The target is an EscE/YscE/SsaE family type III secretion system needle protein co-chaperone: MPQSPRELLEEELKSVVRDIQAIEDQIANDPPDTTGELLRMREIQRTYRGIAASIKQAIALEDSRSIA

The starting binder is a nanobody: EVQLVESGGGLVQPGGSLTLSCAASGSSISGYVMAWYRQAPGKKRELVAGIAPSGFALYMDSVKGRFTISRDNAKNSVYLQMNSLRAEDTAVYYCAALRSRGGVTDYWGQGTLVTVSS

Predicted starting complex, target first:
């Protein structure tokens, strides 16, 4: 059965947050050998954080519409 | 291992439209965040748009309202519809597949050139 719009957004946010944390854990526990590799990993993490922020905004908008 | 090949670039007039395609092979993209980046001459590569495995999309402010990213997991492909093109959109456009579970993994295509000129 199709999930509600809010449920879909929440699932996606959880997945993206897990990905952000996985990158952070890798940097902390098994840091890359070079500064260039570290910067690449941070660039990827920034993309994931941008997606998370957009999802959070979409959830907030969905919640304000349900108050109507 | 994911191999990415971009296509659809070309010369277009300001205000025109192009559709970029990114064909993936080697593995399914269904678990990847897919993104389009671009690099203009003399500038650093910048994110343009991203799309999560679920289809939720992100756009940079400079392209929001003009560009649409989409994915078709059955065709193992990602697309960038570019409308209302401007000279400042001139760049090499790169498709990227990103995954962070089990270690950071990123794959990049070779790029496709988009030139917006009168």

The site is helical, with nonpolar target residues such as Ile23, Ile44 and Ile51 alongside the charged Glu12, Asp19, Arg40 and Glu43. The nanobody meets it with its three binding loops (CDR1, CDR2 and CDR3) and part of its framework. All structures and binding outcomes here are computed, not measured. Numbering is sequential along each chain, without an antibody scheme. Each variant mutates the incumbent, the best binder so far.

The first variant combines p.Arg101Gly, p.Gly103Leu and p.Asp106Leu in CDR3, and is predicted to bind more loosely than the starting design. It gives up the salt bridges from Arg101 to target Asp19 and from Asp106 to target Arg40, and enlarges a glycine that grazes target Gln26. No reliable complex emerges, and the three effects cannot be separated.

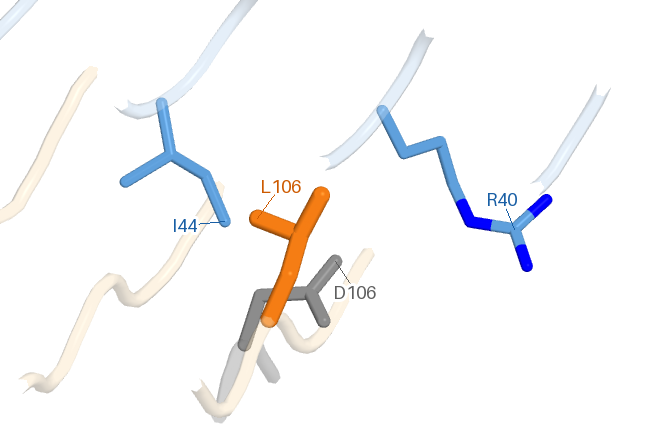
The p.Asp106Leu site, with the old side chain gray, the new one orange, and target Arg40 and Ile44 blue. Dashes in these pictures mark polar contacts in a single prediction; the description keeps to bonds found in a majority of the models.

Consider p.Val104Glu in CDR3, which leaves predicted binding about the same. Valine packs against target Ile23, Gln26 and Met41, whereas glutamate finds no steady partner, and binder Ser100 and Arg101 also lose polar contacts. The contacts do not explain why these losses cost so little.

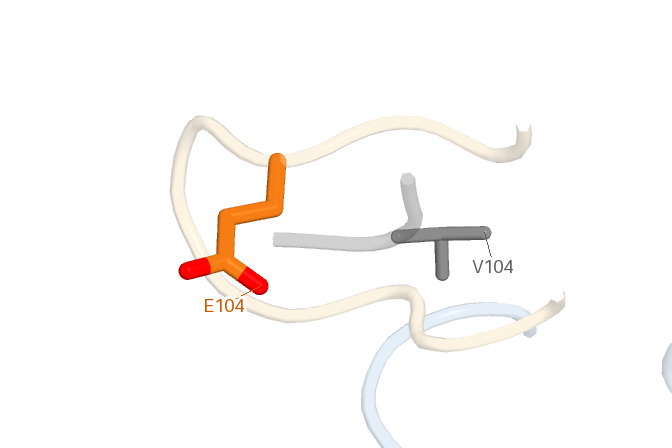
The p.Val104Glu site, with the old binder laid onto the new pose.

When p.Leu98Glu, p.Arg99Asn and p.Gly103Leu are applied to CDR3, binding is expected to weaken. Leu98 lies against target Ile44, Thr47 and Tyr48, while the other two positions only brush the target. The variant cannot be placed with confidence, but burying a charge on that largely nonpolar patch is a plausible cost.

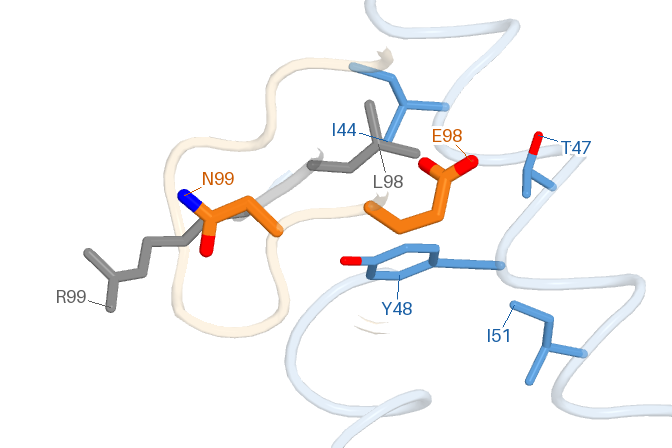
Mutations p.Leu98Glu and p.Arg99Asn with target Ile44, Thr47, Tyr48 and Ile51.

Once p.Ser100Pro is in CDR3, predicted affinity is essentially unchanged. Serine's hydrogen bonds to target Asp19 disappear, as do the bonds from binder Arg101 to target Ser15 and Asp19. Proline keeps the packing against target Asp19 and Ile23 and adds Tyr48, which may compensate.

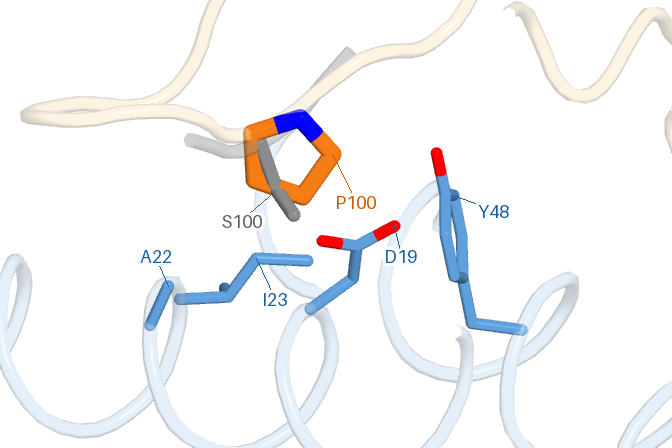
Mutation p.Ser100Pro with target Asp19, Ala22, Ile23 and Tyr48.

Next is p.Asp106Trp, and the result is a looser predicted binder than the incumbent. Aspartate pairs with target Arg40 and rests against Ile44; with tryptophan, no dependable pose is found. Either the lost charge or the added bulk could be responsible.

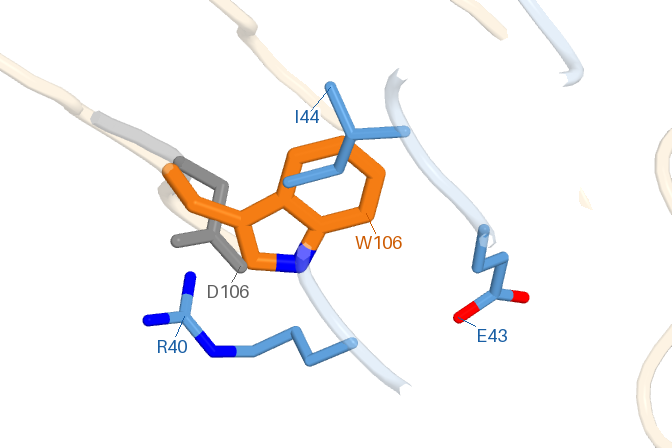
The p.Asp106Trp variant laid onto the earlier pose, with target Arg40, Glu43 and Ile44.

Consider p.Arg101Tyr, which tends to leave modelled binding alone. Arginine bonds to target Ser15 and Asp19 but also sits near the like charge of target Arg18. Tyrosine only skims Asp19, so attraction and repulsion may be lost in similar measure.

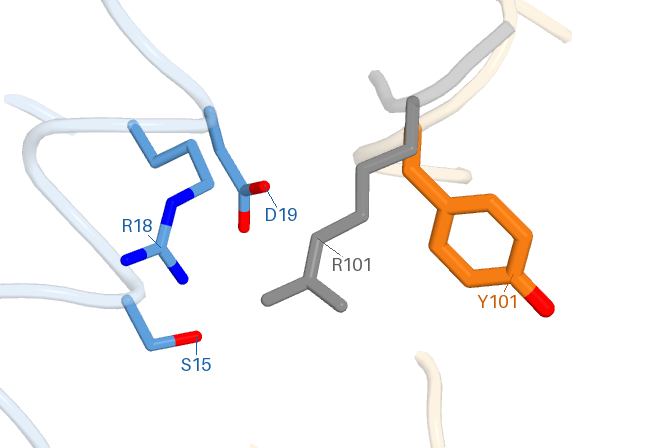
Mutation p.Arg101Tyr beside target Ser15, Arg18 and Asp19.

When p.Ala52Arg, p.Pro53Lys and p.Ser54Arg are applied to CDR2, binding is expected to stay much as it is. Unlike alanine, Arg52 forms salt bridges with target Glu12 and Asp19 and a hydrogen bond to Ser15. However, Lys53 and Arg54 hold nothing steadily, the bond from Ser54 to target Glu12 is gone, and binder Leu98 and Arg101 lose contacts. Gains and losses appear to cancel.

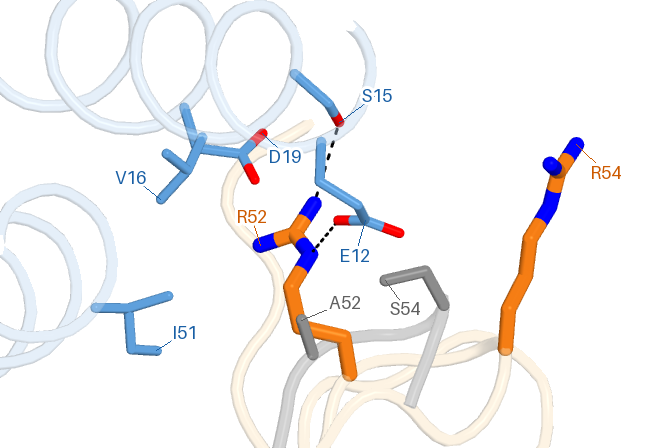
Mutations p.Ala52Arg and p.Ser54Arg with target Glu12, Ser15, Val16, Asp19 and Ile51.

Once p.Val33Phe, p.Ser54Pro and p.Gly103Ser are in the sequence, one in each loop, predicted affinity is lower. Val33 originally touches target Tyr48, where a phenyl ring may be too large, and proline cannot reproduce serine's hydrogen bond to target Glu12. Without a trustworthy pose, both explanations remain tentative.

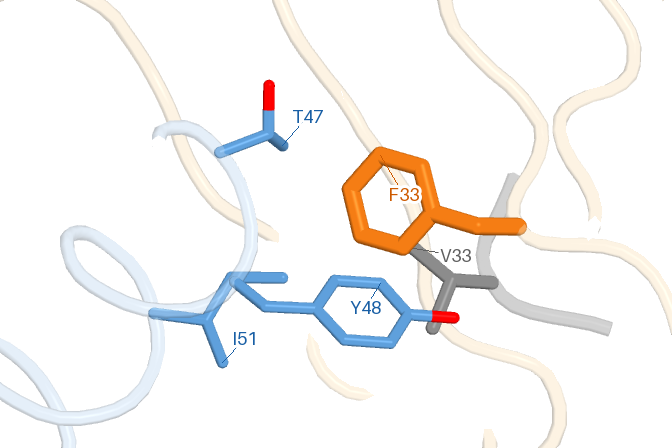
Mutation p.Val33Phe near target Thr47, Tyr48 and Ile51.

The next variant carries p.Ala52Tyr and is computed to bind more loosely than the incumbent. Alanine scarcely reaches target Glu12, and tyrosine yields no convincing complex. Since flexible arginine is accommodated here in an earlier variant, the rigid ring is a likelier obstacle than size alone.

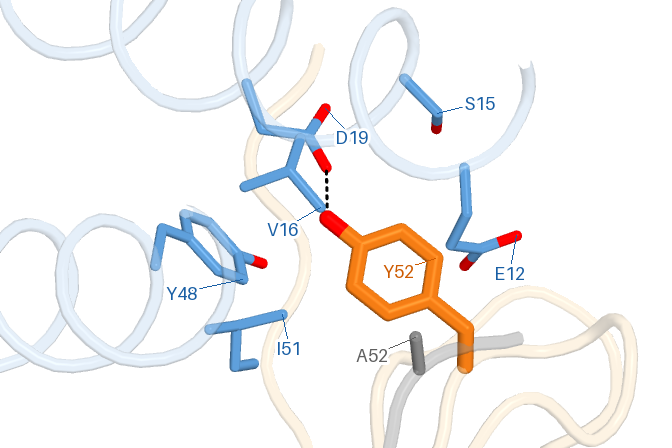
Mutation p.Ala52Tyr among target residues including Glu12, Val16, Tyr48 and Ile51.

Consider p.Phe56Tyr in CDR2 with p.Leu98Asp and p.Arg99Val in CDR3, which together worsen predicted binding. Phe56 lies against target Leu9, Ile55 and Ala58, whose side chains offer a hydroxyl no partner, and position 98 again trades nonpolar packing for an acid. Either could matter, but the variant's placement is uncertain.

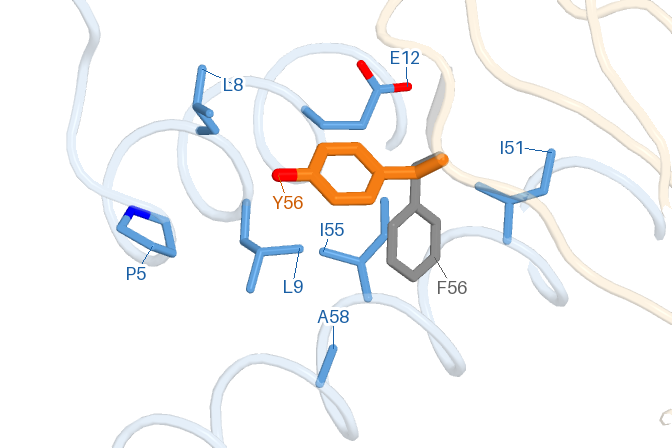
Mutation p.Phe56Tyr, with the variant laid onto the earlier pose, near target Leu9, Glu12, Ile55 and Ala58.

When p.Val33Ile, p.Leu58Phe and p.Leu98Val are applied, binding is expected to weaken. In the incumbent, Val33 and Leu98 both meet target Tyr48, and Leu58 in CDR2 covers target Gly50 and Ile51. All the replacements are hydrophobic, yet no clear binding mode results, suggesting that shape matters too.

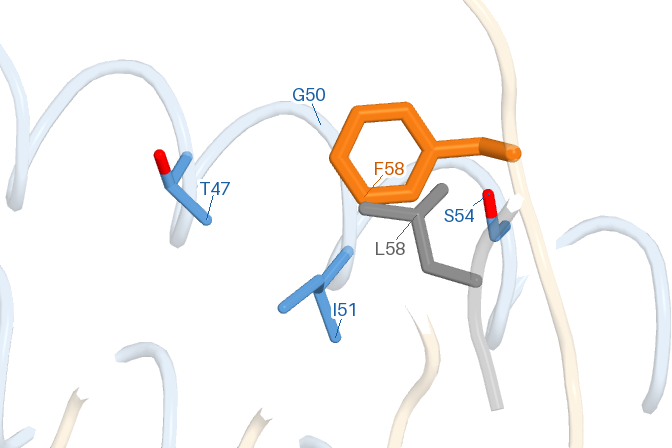
Mutation p.Leu58Phe with target Thr47, Gly50, Ile51 and Ser54.

Once p.Asp106Ala is in the sequence, computed affinity is lower. Alanine cannot pair with target Arg40, and the complex is again poorly defined. Because a small replacement loses ground, as a large one does, the missing salt bridge is a better explanation than crowding.

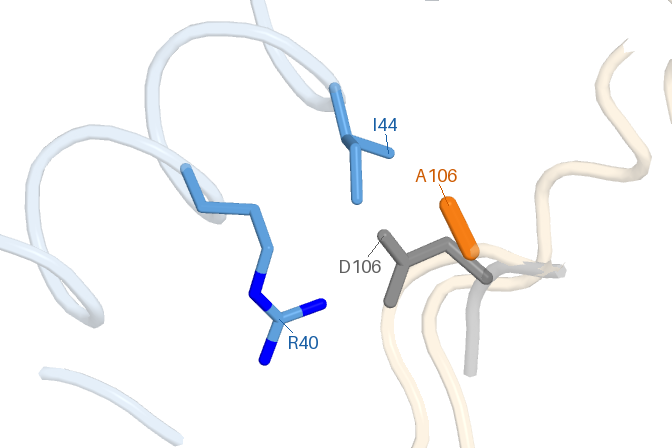
The p.Asp106Ala variant laid onto the earlier pose, with target Arg40 and Ile44.

With p.Val104Ile under evaluation, the binder is predicted to be about as tight as the incumbent. Isoleucine retains valine's packing against target Ile23 and Met41 and its backbone hydrogen bond to Gln26, though it no longer packs against that glutamine. The extra carbon brings no evident benefit.

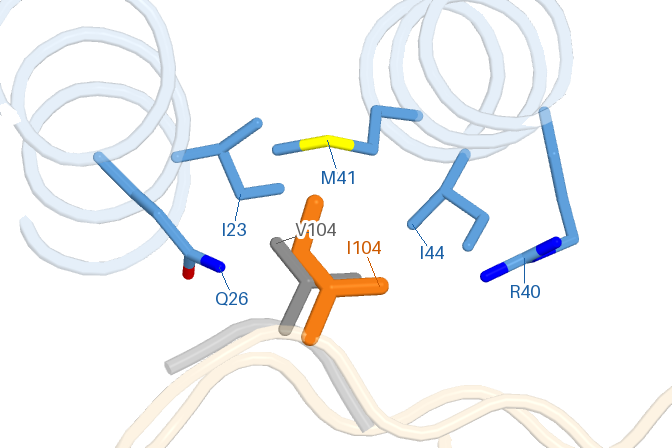
Mutation p.Val104Ile with target Ile23, Gln26, Arg40, Met41 and Ile44.

Consider p.Arg101Leu, which leaves predicted binding roughly level. Leucine can neither bond to target Ser15 and Asp19 nor repel Arg18. The result agrees with the tyrosine variant, although an unreliable pose makes it weaker evidence.

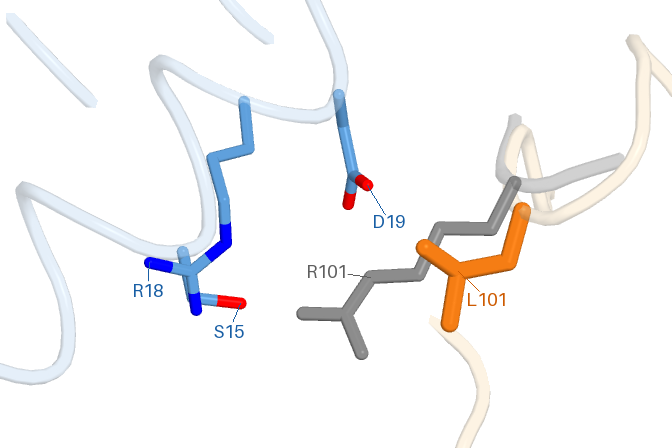
Mutation p.Arg101Leu beside target Ser15, Arg18 and Asp19.

When p.Gly31Ser, p.Leu58Phe and p.Leu98Ile are applied, binding is expected to persist about unchanged. Position 31 in CDR1 makes no steady contact either way, and Phe58 covers target Gly50 and Ile51 as leucine does. Ile98 keeps target Ile44 and Tyr48 but loses Thr47 and the backbone hydrogen bond to Tyr48, while binder Arg101 loses its interactions. The starting design remains the incumbent.

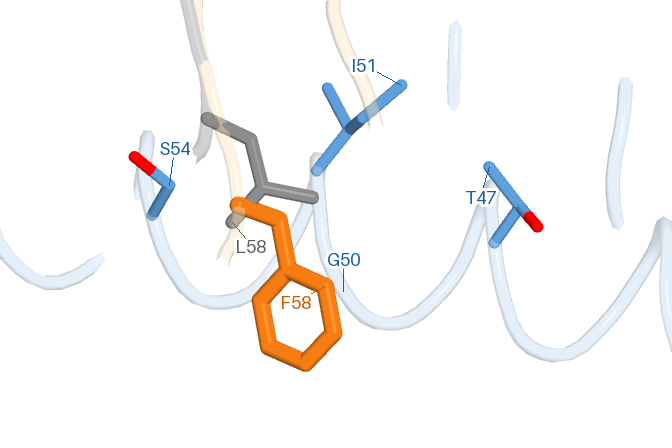
Mutation p.Leu58Phe near target Thr47, Gly50, Ile51 and Ser54.

Once p.Leu58Phe alone is in the sequence, predicted affinity is higher. The ring keeps leucine's contacts with target Gly50 and Ile51 and extends to target Ser54. Glycine leaves an open patch on a helix, which a flat ring may cover better. The accompanying mutations presumably mask this benefit in the earlier combinations. This variant becomes the incumbent.

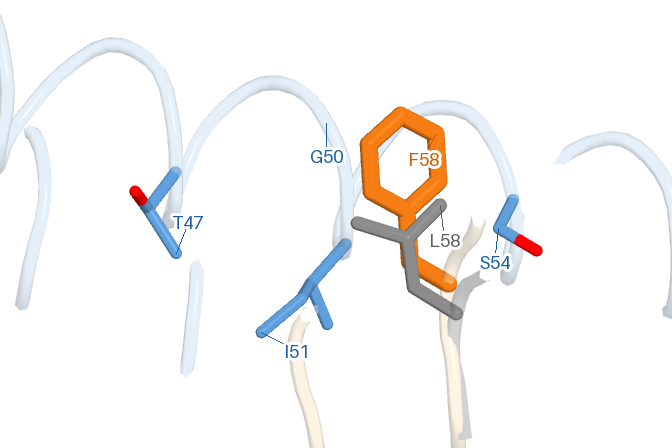
Mutation p.Leu58Phe beside target Thr47, Gly50, Ile51 and Ser54.

The next variant adds p.Ala52Leu, p.Ala57Lys and p.Leu98Ile, and is predicted to bind far more tightly than the incumbent. Leu52 packs against target Glu12 and Ile51, which alanine hardly reaches, while Lys57, also in CDR2, has no steady partner. Ile98 keeps target Ile44 and exchanges Thr47 and a backbone bond to Tyr48 for packing against Tyr48.

Elsewhere, binder Ser100 gains target Tyr48 as binder Val33 loses it, binder Val104 shifts its packing from target Gln26 to Ile44, and binder Phe58 leaves target Gly50. Filling space at position 52 is a plausible cause of the gain, but no variant isolates it. All three mutations are carried forward.

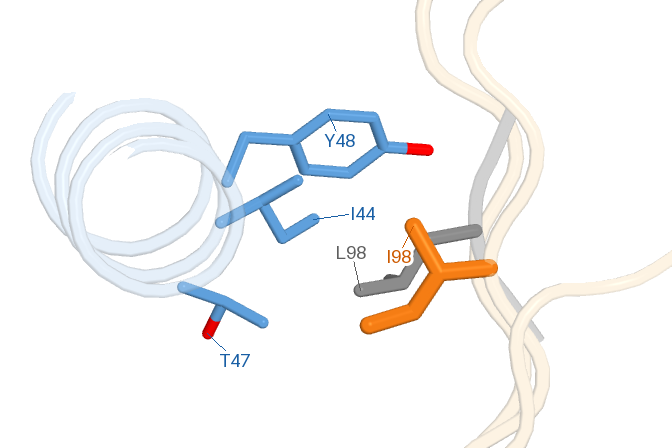
Mutation p.Leu98Ile with target Ile44, Thr47 and Tyr48.

Consider p.Ser100Ala, which improves predicted binding and is retained. Alanine gives up the hydrogen bond to target Asp19, still packs against Asp19 and Tyr48, and adds Ile23. A methyl group may suit this partly nonpolar spot better than a hydroxyl. Proline reaches the same residues without a gain, perhaps because it constrains the backbone or because it is tested in the starting design.

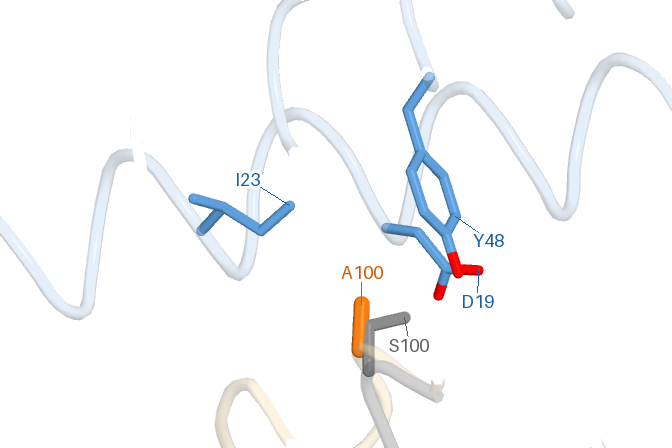
Mutation p.Ser100Ala with target Asp19, Ile23 and Tyr48.

When p.Phe58Ile is applied, binding is expected to hold about steady. Phenylalanine now rests on target Thr47 and Ile51, and isoleucine on target Ile51 and Ser54. Nonpolar cover of Ile51 may suffice in this background. The incumbent keeps Phe58.

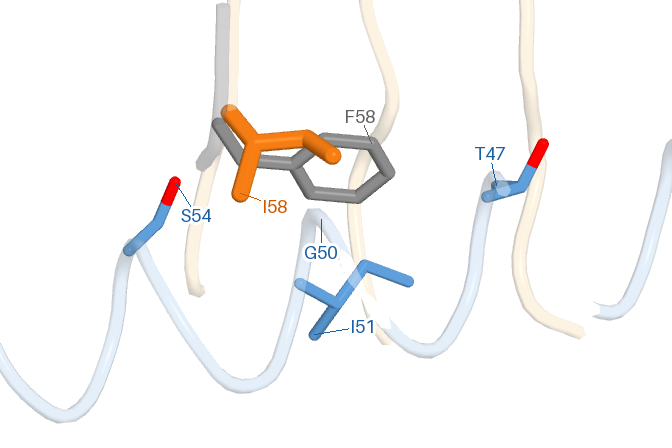
Mutation p.Phe58Ile with target Thr47, Gly50, Ile51 and Ser54.

The best design overall carries p.Ala52Leu, p.Ala57Lys, p.Leu58Phe, p.Leu98Ile and p.Ser100Ala. Its interface is modelled with confidence, and its predicted binding is far better than that of the start.

Its sequence is: EVQLVESGGGLVQPGGSLTLSCAASGSSISGYVMAWYRQAPGKKRELVAGILPSGFKFYMDSVKGRFTISRDNAKNSVYLQMNSLRAEDTAVYYCAAIRARGGVTDYWGQGTLVTVSS

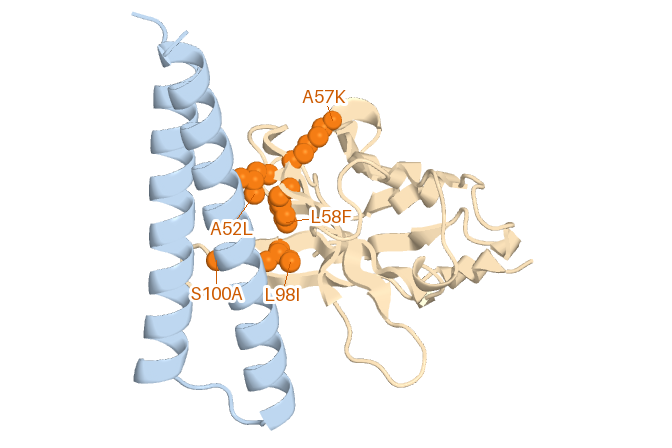
The whole final complex, with the target pale blue, the binder pale orange, and side chains that differ from the start as orange spheres.

Against this target, the predictions favor well-fitted nonpolar side chains supported by selected polar contacts. Phenylalanine at binder position 58, over target Ile51, and alanine at 100, against target Ile23 and Tyr48, each help as single mutations, although isoleucine serves about as well at 58 in the final background. Binder Leu52, on target Glu12 and Ile51, and Ile98, on target Ile44 and Tyr48, are favored as part of a group with Lys57.

The clearest polar preference is for binder Asp106 opposite target Arg40. The final model also retains binder Phe56 on target Leu9, Ile55 and Ala58, binder Ser54 bonded to target Glu12, and framework Tyr37, Arg45 and Leu47 around target Glu43 and Thr47, though none of these is tested alone. Binder positions 101 and 104 tolerate the single substitutions tried, and extra positive charge across 52 to 54 brings no net gain. The predictions disfavor replacing Asp106 or placing tyrosine at 52 and, less certainly because the evidence comes from combinations, an acid at 98 or a larger side chain at 33.